This site poses a problem of mixed chemistry: a helical stretch sets charged side chains among greasy ones, and nearby loops add more nonpolar surface. A binder must cover the hydrophobic groups without stranding the polar ones. The target is a toxin, or possibly one domain of it, from the Bacteroidota/Chlorobiota group, and the binder is a nanobody.

Target sequence: MTYKFDVEKFLIDFKHKLKIFDIIFTDRDKNRNALLELGITPQQRLEYIKSLEVENYSSGPHKDTNDTNMPDYWVYGKEINSKEVYIKINFGTMNNPVICMSFHIAEYNLDYPLKGKKE

Starting nanobody: EVQLAESGGGLVEPGGSLRLSCAASGRTGSIPIMGWGRQAPGKQRELVATIFYSGTTDYVDSVKGRFTISRDNAKNTVYLQMNSLKPEDTAVYYCNAKAVDSDGYLSESWGQGTQVTVSS

Numbering runs sequentially along each chain and follows no antibody scheme. All structures here are models, and all binding effects are predicted from them rather than measured. Each step edits the incumbent, the best design so far, and is compared with it.

## Step 1: positions 32 and 98

The binder's Pro32 in CDR1 rests on target His16, and its Lys98 in CDR3 lies against target Ile20 and Phe21. What do p.Pro32Phe and p.Lys98Met do?

Result: Predicted binding is sharply reduced, and no reliable pose emerges. A large ring may not fit in place of proline, though either edit could be responsible.

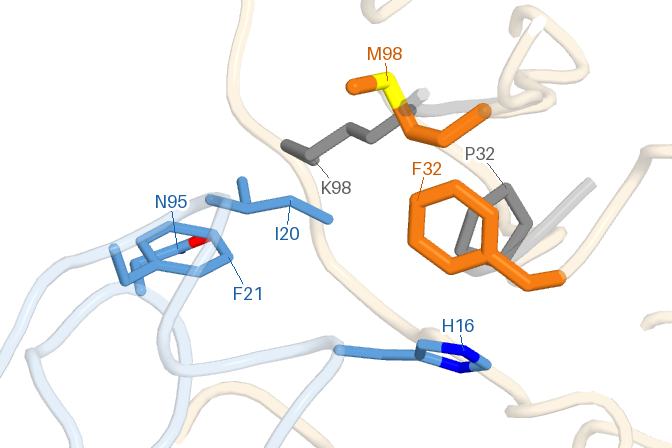
The p.Pro32Phe and p.Lys98Met edits near target His16, Ile20 and Phe21, with old side chains gray, new ones orange and target residues blue. Only one of the repeated predictions is pictured each time, with dashes for its possible hydrogen bonds; only those that persist from model to model count as bonds in the text.

## Step 2: positions 54 and 98

In CDR2, Ser54 touches target Lys9 and hydrogen-bonds through its backbone to target Asp13. Lys98 covers target Ile20 and Phe21. How do p.Ser54Gly and p.Lys98Phe fare?

Result: Predicted binding is essentially unchanged, and the incumbent stays. Gly54 keeps the backbone bond and the binder's Gly55 adds another to Asp13. Phe98 holds only Ile20, while the binder's Ile33 and Val100 lose target Phe21 and Lys19, respectively. Gains and losses may cancel.

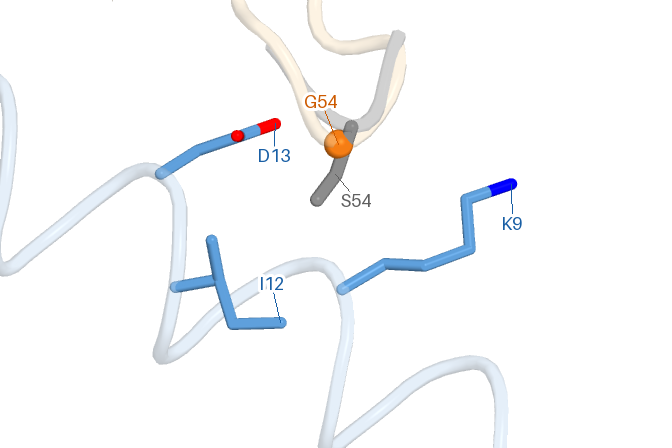
The p.Ser54Gly edit beside target Lys9, Ile12 and Asp13.

## Step 3: positions 54 and 59

Ser54 meets target Lys9 and Asp13, while Tyr59, also in CDR2, grazes target Met94. What follows from p.Ser54Val with p.Tyr59Phe?

Result: The variant ranks higher and becomes the incumbent. Val54 keeps the backbone bond and packs against Lys9, Ile12 and Asp13; Phe59 remains peripheral. The binder's Tyr53 and Gly55 gain backbone bonds to Asp13, and its Pro32 reaches target Ile20. A snugger CDR2 could explain the gain, though neither edit is isolated.

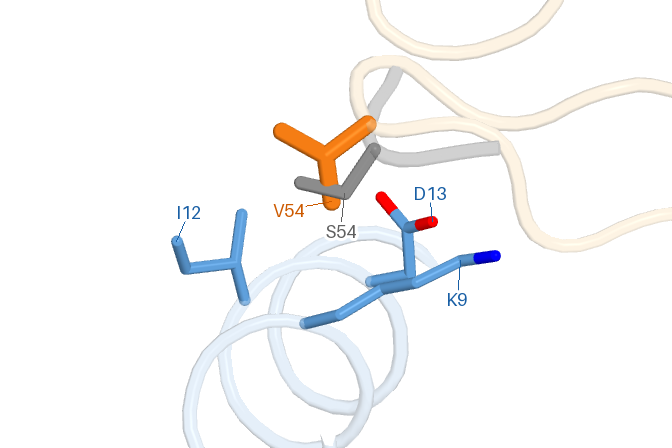
The p.Ser54Val edit with target Lys9, Ile12 and Asp13.

## Step 4: positions 32 and 53

Pro32 now contacts target His16 and Ile20, and the backbone of Tyr53 bonds to target Asp13. How do p.Pro32Gln and p.Tyr53Gly compare?

Result: They are predicted to be severely damaging, leaving the placement uncertain. Both allow more backbone freedom, which might loosen the binding loops.

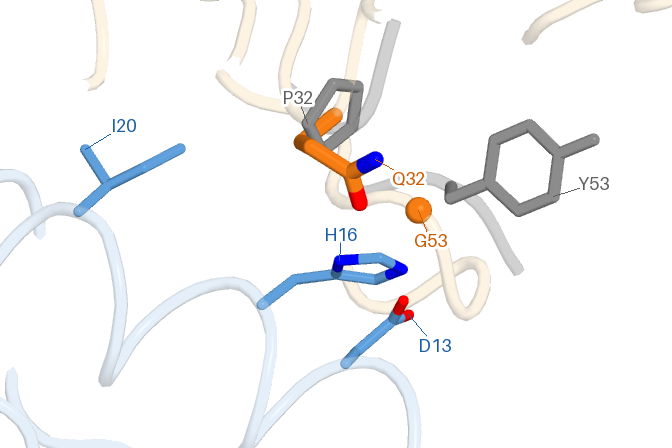
The p.Pro32Gln and p.Tyr53Gly edits laid onto the earlier pose, near target Asp13, His16 and Ile20.

## Step 5: positions 56 and 106

Thr56 in CDR2 bonds to target Asp13 through backbone and side chain, and packs against it and target Phe91. Leu106 in CDR3 brushes target Ile20. What about p.Thr56Ser with p.Leu106Gln?

Result: This variant is inferior by the score. Ser56 preserves threonine's contacts and Gln106 bonds to the target backbone at Lys19 and Ile20, but Pro32 loses Ile20. The added hydrogen bonding perhaps fails to repay the loss of nonpolar surface.

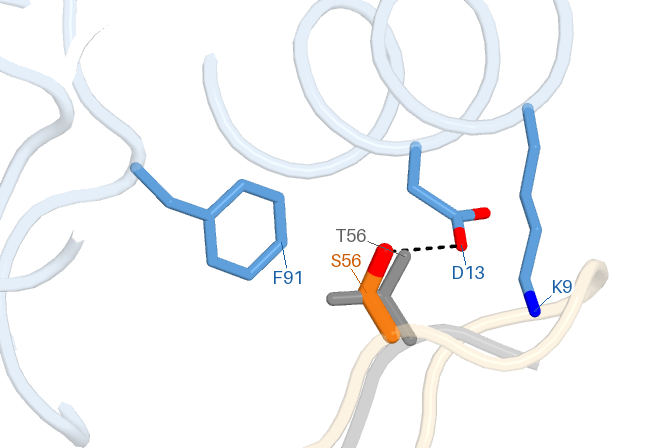
The p.Thr56Ser edit among target Lys9, Asp13 and Phe91.

## Step 6: positions 55 and 56

Gly55 and Thr56 both offer backbone bonds to target Asp13, and Thr56 adds a side-chain bond and contact with target Phe91. What happens with p.Gly55Trp and p.Thr56Trp?

Result: The design ranks far lower and cannot be placed with confidence. Adjacent indole rings probably crowd the turn around Asp13.

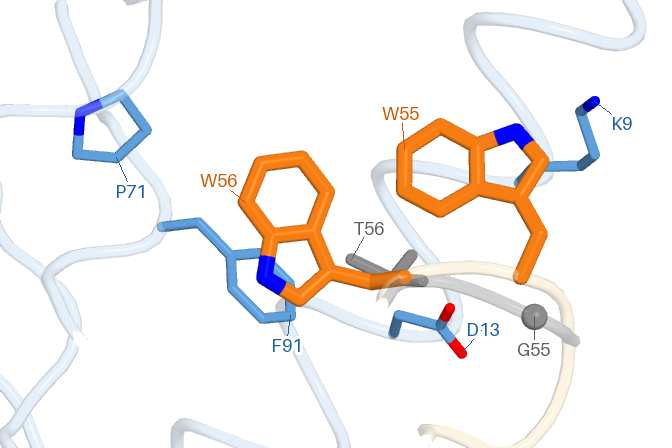
The p.Gly55Trp and p.Thr56Trp edits near target Lys9, Asp13 and Phe91.

## Step 7: positions 52 and 58

In CDR2, Phe52 sits against target Asp13, Lys17 and Phe91, while Asp58 touches target Met94 and bonds to its backbone. What is the effect of p.Phe52Met with p.Asp58Ala?

Result: Predicted binding is greatly reduced, with no dependable pose. The pair removes both a rigid ring and a hydrogen-bonding side chain, and either loss could matter.

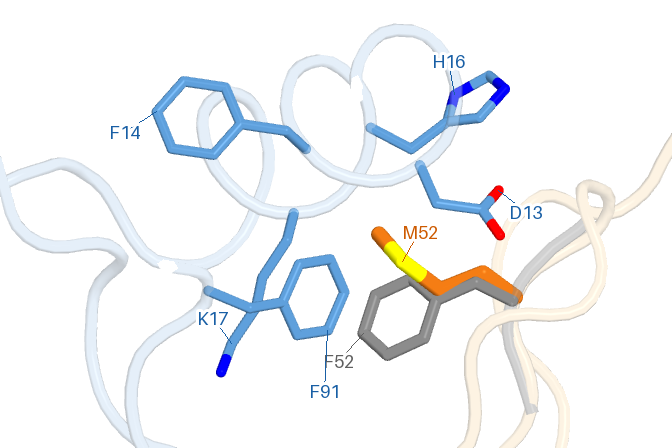
The p.Phe52Met edit laid onto the earlier pose, by target Asp13, Lys17 and Phe91.

## Step 8: positions 33 and 56

Ile33 in CDR1 covers target Ile20 and Phe21. Thr56 touches target Phe91 and bonds to Asp13 through hydroxyl and backbone. Where do p.Ile33Met and p.Thr56Ile rank?

Result: Predicted binding is greatly improved, and both edits carry forward. Met33 keeps the same partners. Ile56 gives up the hydroxyl bond but retains the backbone bond and the packing, and also reaches target Phe10. The binder's Thr50 regains target Met94, while Pro32 loses Ile20. Hydrocarbon plausibly suits the two target phenylalanines, although Met33 may share the credit.

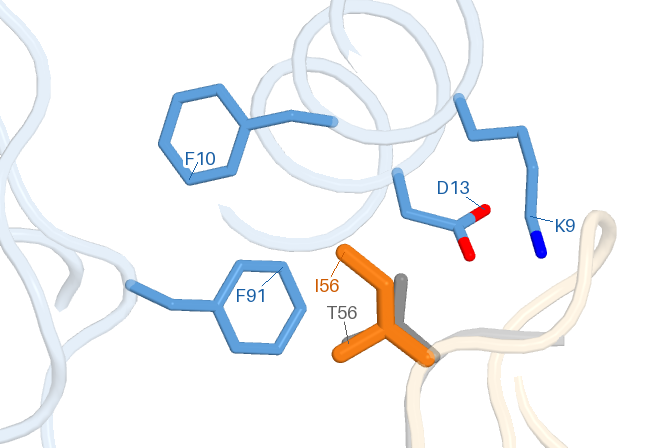
The p.Thr56Ile edit against target Phe10, Asp13 and Phe91.

## Step 9: positions 54 and 58

Val54 contacts target Lys9, Ile12 and Asp13, and Asp58 bonds to the backbone of target Met94. What comes of p.Val54Asp with p.Asp58Ile?

Result: The pair is far inferior by the score and yields no trustworthy pose. Asp54 might repel Asp13, and the side chain of Ile58 cannot hydrogen-bond.

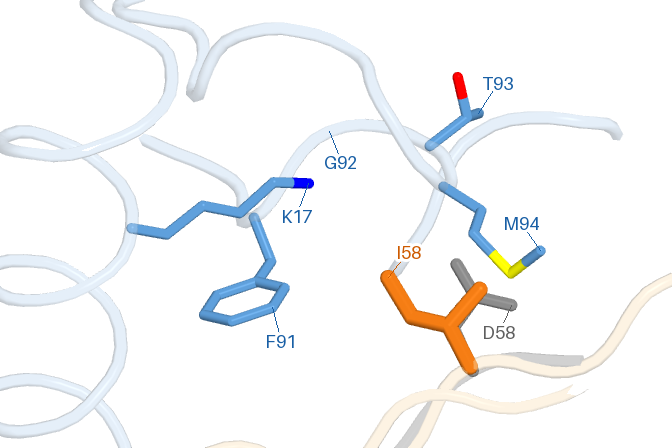
The p.Asp58Ile edit laid onto the earlier pose, near target Lys17, Phe91 and Met94.

## Step 10: positions 52 and 54

Phe52 now touches target Asp13, His16, Lys17 and Phe91; Val54 lies against target Lys9, Ile12 and Asp13. How do p.Phe52Val and p.Val54Thr perform?

Result: They rank much lower, and the binding mode is unresolved. Threonine resembles valine in shape, so losing the ring at 52 seems the likelier cause.

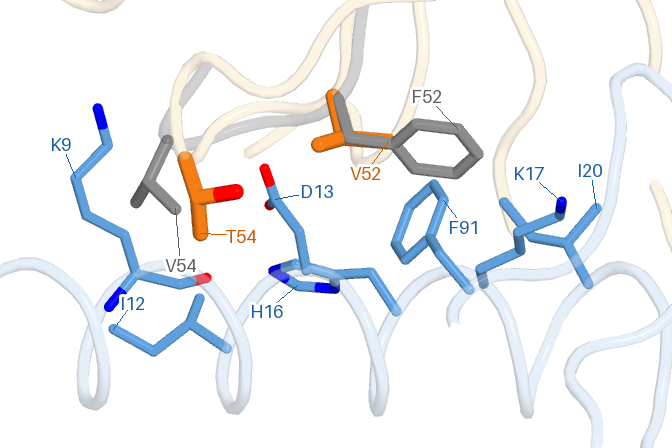
The p.Phe52Val and p.Val54Thr edits laid onto the earlier pose, with target Ile12, Asp13, Lys17 and Phe91.

## Step 11: positions 32 and 59

Pro32 leans on target His16, and Phe59 only skims target Met94. What do p.Pro32Arg and p.Phe59Met bring?

Result: Heavy damage is predicted, and the model settles on no convincing pose. Since position 59 hardly meets the target, suspicion falls on Pro32, whose replacements all accompany large drops.

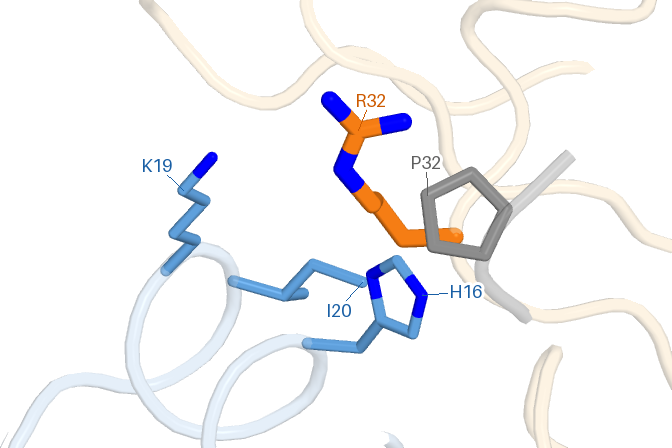
The p.Pro32Arg edit laid onto the earlier pose, near target His16, Lys19 and Ile20.

## Step 12: positions 52 and 98

Phe52 bridges the target helix and Phe91, while Lys98 lies along target Ile20 and Phe21. How does the design respond to p.Phe52Leu and p.Lys98Val?

Result: Predicted binding is strongly reduced, and the pose is uncertain. Leucine may be a poor stand-in for a flat ring, and valine lacks lysine's reach.

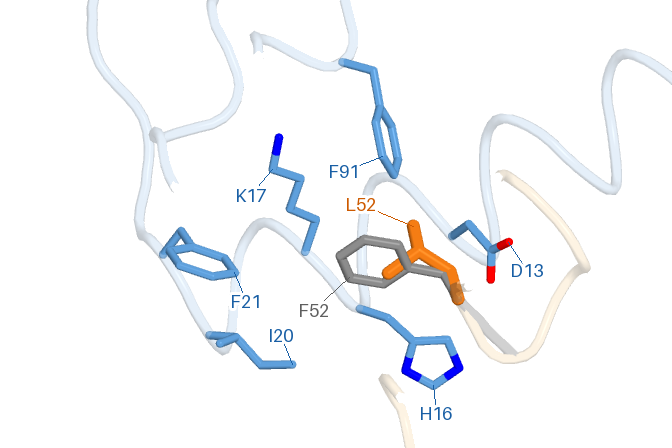
The p.Phe52Leu edit laid onto the earlier pose, among target Asp13, His16, Lys17 and Phe91.

## Step 13: positions 55 and 100

Gly55 bonds to target Asp13, and Val100 in CDR3 touches target Lys19 and Ile20. What results from p.Gly55Asp with p.Val100Arg?

Result: The variant ranks far below the incumbent. Asp55 keeps the backbone bond and touches target Lys9; Arg100 contacts Lys19 and bonds to its backbone, but leaves Ile20. The pose shifts, and Val54 loses its packing on Asp13. Each edit puts like charges close together, which may be costly.

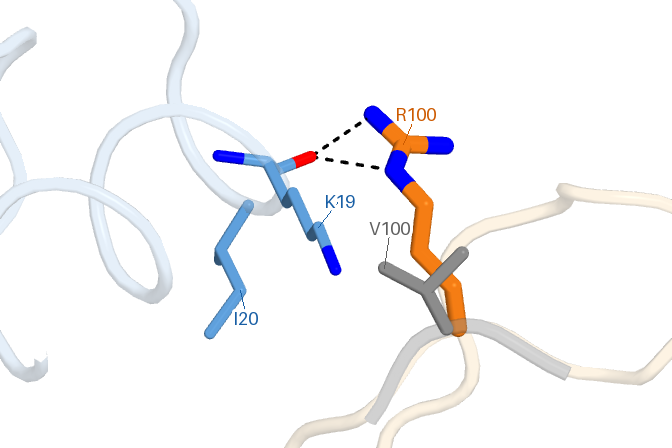
The p.Val100Arg edit beside target Lys19 and Ile20.

## Step 14: positions 52 and 106

Phe52 contacts target Asp13, His16, Lys17 and Phe91, whereas Leu106 scarcely reaches target Ile20. What changes with p.Phe52Tyr and p.Leu106Trp?

Result: The design is markedly inferior by the score. Tyr52 keeps all but His16, Trp106 packs against Ile20, and Lys98 loses target Phe21. These modest changes do not readily explain the drop; burying tyrosine's hydroxyl without a partner is one possibility.

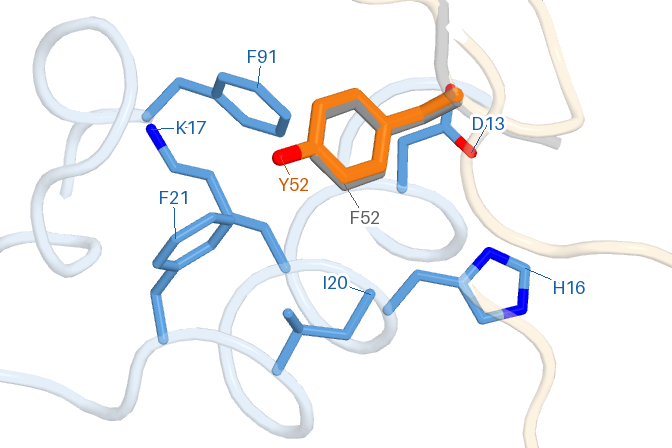
The p.Phe52Tyr edit with target Asp13, His16, Lys17 and Phe91.

## Step 15: positions 50 and 58

Thr50 in CDR2 and Asp58 both touch target Met94, and Asp58 bonds to its backbone. How do p.Thr50Val and p.Asp58Tyr turn out?

Result: They are predicted to be very damaging. Val50 still meets Met94. Tyr58 spreads over target Lys17 and Phe91 through Met94, bonding to Lys17 and the backbone of Phe91 and Gly92. The Met94 bond disappears, however, and Lys98 loses target Phe21. The extra contacts may not compensate for that bond or for the lost negative charge.

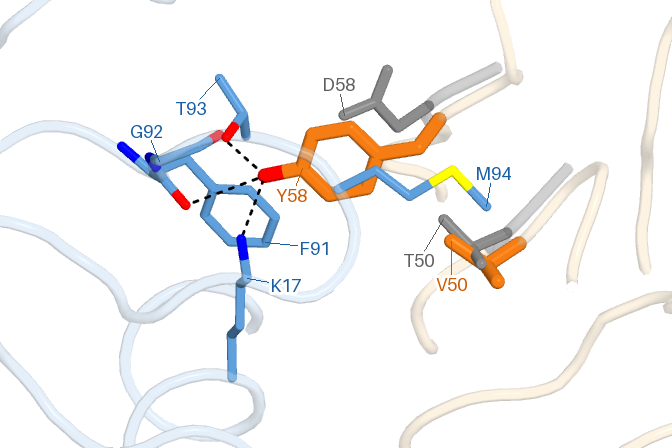
The p.Thr50Val and p.Asp58Tyr edits by target Lys17, Phe91, Gly92 and Met94.

## Step 16: positions 52 and 53

Phe52 nestles between the target helix and Phe91, and Tyr53 bonds through its backbone to target Asp13. What do p.Phe52Tyr and p.Tyr53Arg produce?

Result: The pair ranks much lower and gives no credible pose. Tyr52 accompanies a large drop with either partner edit, suggesting that its hydroxyl is unwelcome.

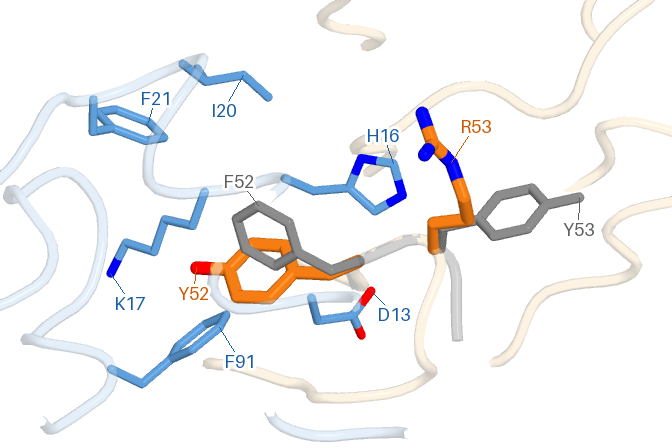
The p.Phe52Tyr and p.Tyr53Arg edits laid onto the earlier pose, near target Asp13, His16 and Phe91.

## Step 17: positions 53 and 54

Tyr53 and Val54 each bond to target Asp13 through the backbone, and Val54 packs against target Lys9, Ile12 and Asp13. What follows from p.Tyr53Val with p.Val54Gly?

Result: The pair is predicted to be advantageous and becomes the incumbent. Val53 only brushes target Ile12, Asp13 and His16, while Gly54 keeps just the backbone bond. The sparser contacts do not explain the gain; glycine might let the turn relax.

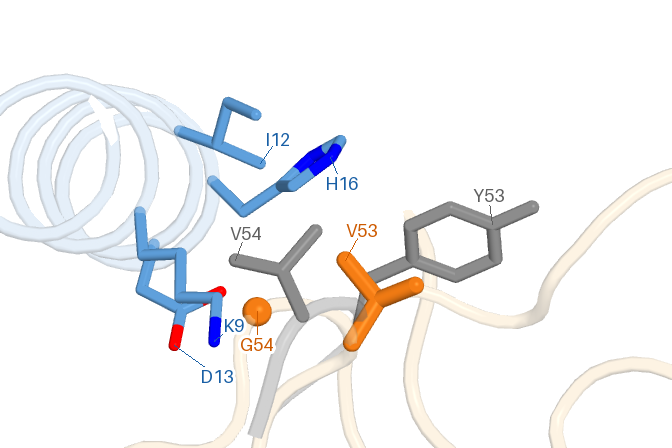
The p.Tyr53Val and p.Val54Gly edits near target Lys9, Ile12, Asp13 and His16.

## What this target wants

The best design comes from step 17 and carries p.Ile33Met, p.Tyr53Val, p.Val54Gly, p.Thr56Ile and p.Tyr59Phe. It ranks far above the start, with a confidently modelled interface.

Final nanobody: EVQLAESGGGLVEPGGSLRLSCAASGRTGSIPMMGWGRQAPGKQRELVATIFVGGITDFVDSVKGRFTISRDNAKNTVYLQMNSLKPEDTAVYYCNAKAVDSDGYLSESWGQGTQVTVSS

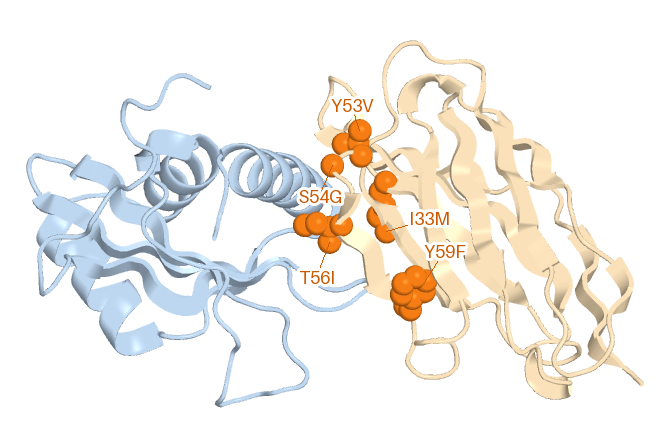
The final complex, with the target pale blue, the binder pale orange and side chains that differ from the start as orange spheres.

Because edits come in pairs, individual preferences remain inferences. The predictions favor a compact CDR2 turn whose backbone at 54, 55 and 56 bonds to target Asp13, with glycine at 55 and glycine or valine at 54. They favor phenylalanine at 52, between the target helix and Phe91, and isoleucine at 56, against target Phe10 and Phe91. Beside target Met94, the best design keeps Thr50, framework Val60 and the hydrogen-bonding Asp58.

Along the helix, the predictions favor Pro32 on target His16, and nonpolar contact from Met33, the stem of Lys98 and Val100 across target Lys19, Ile20 and Phe21. They argue against replacing Pro32, Phe52 or Asp58, crowding the turn with bulky rings, placing like charges together, or adding contacts for their own sake.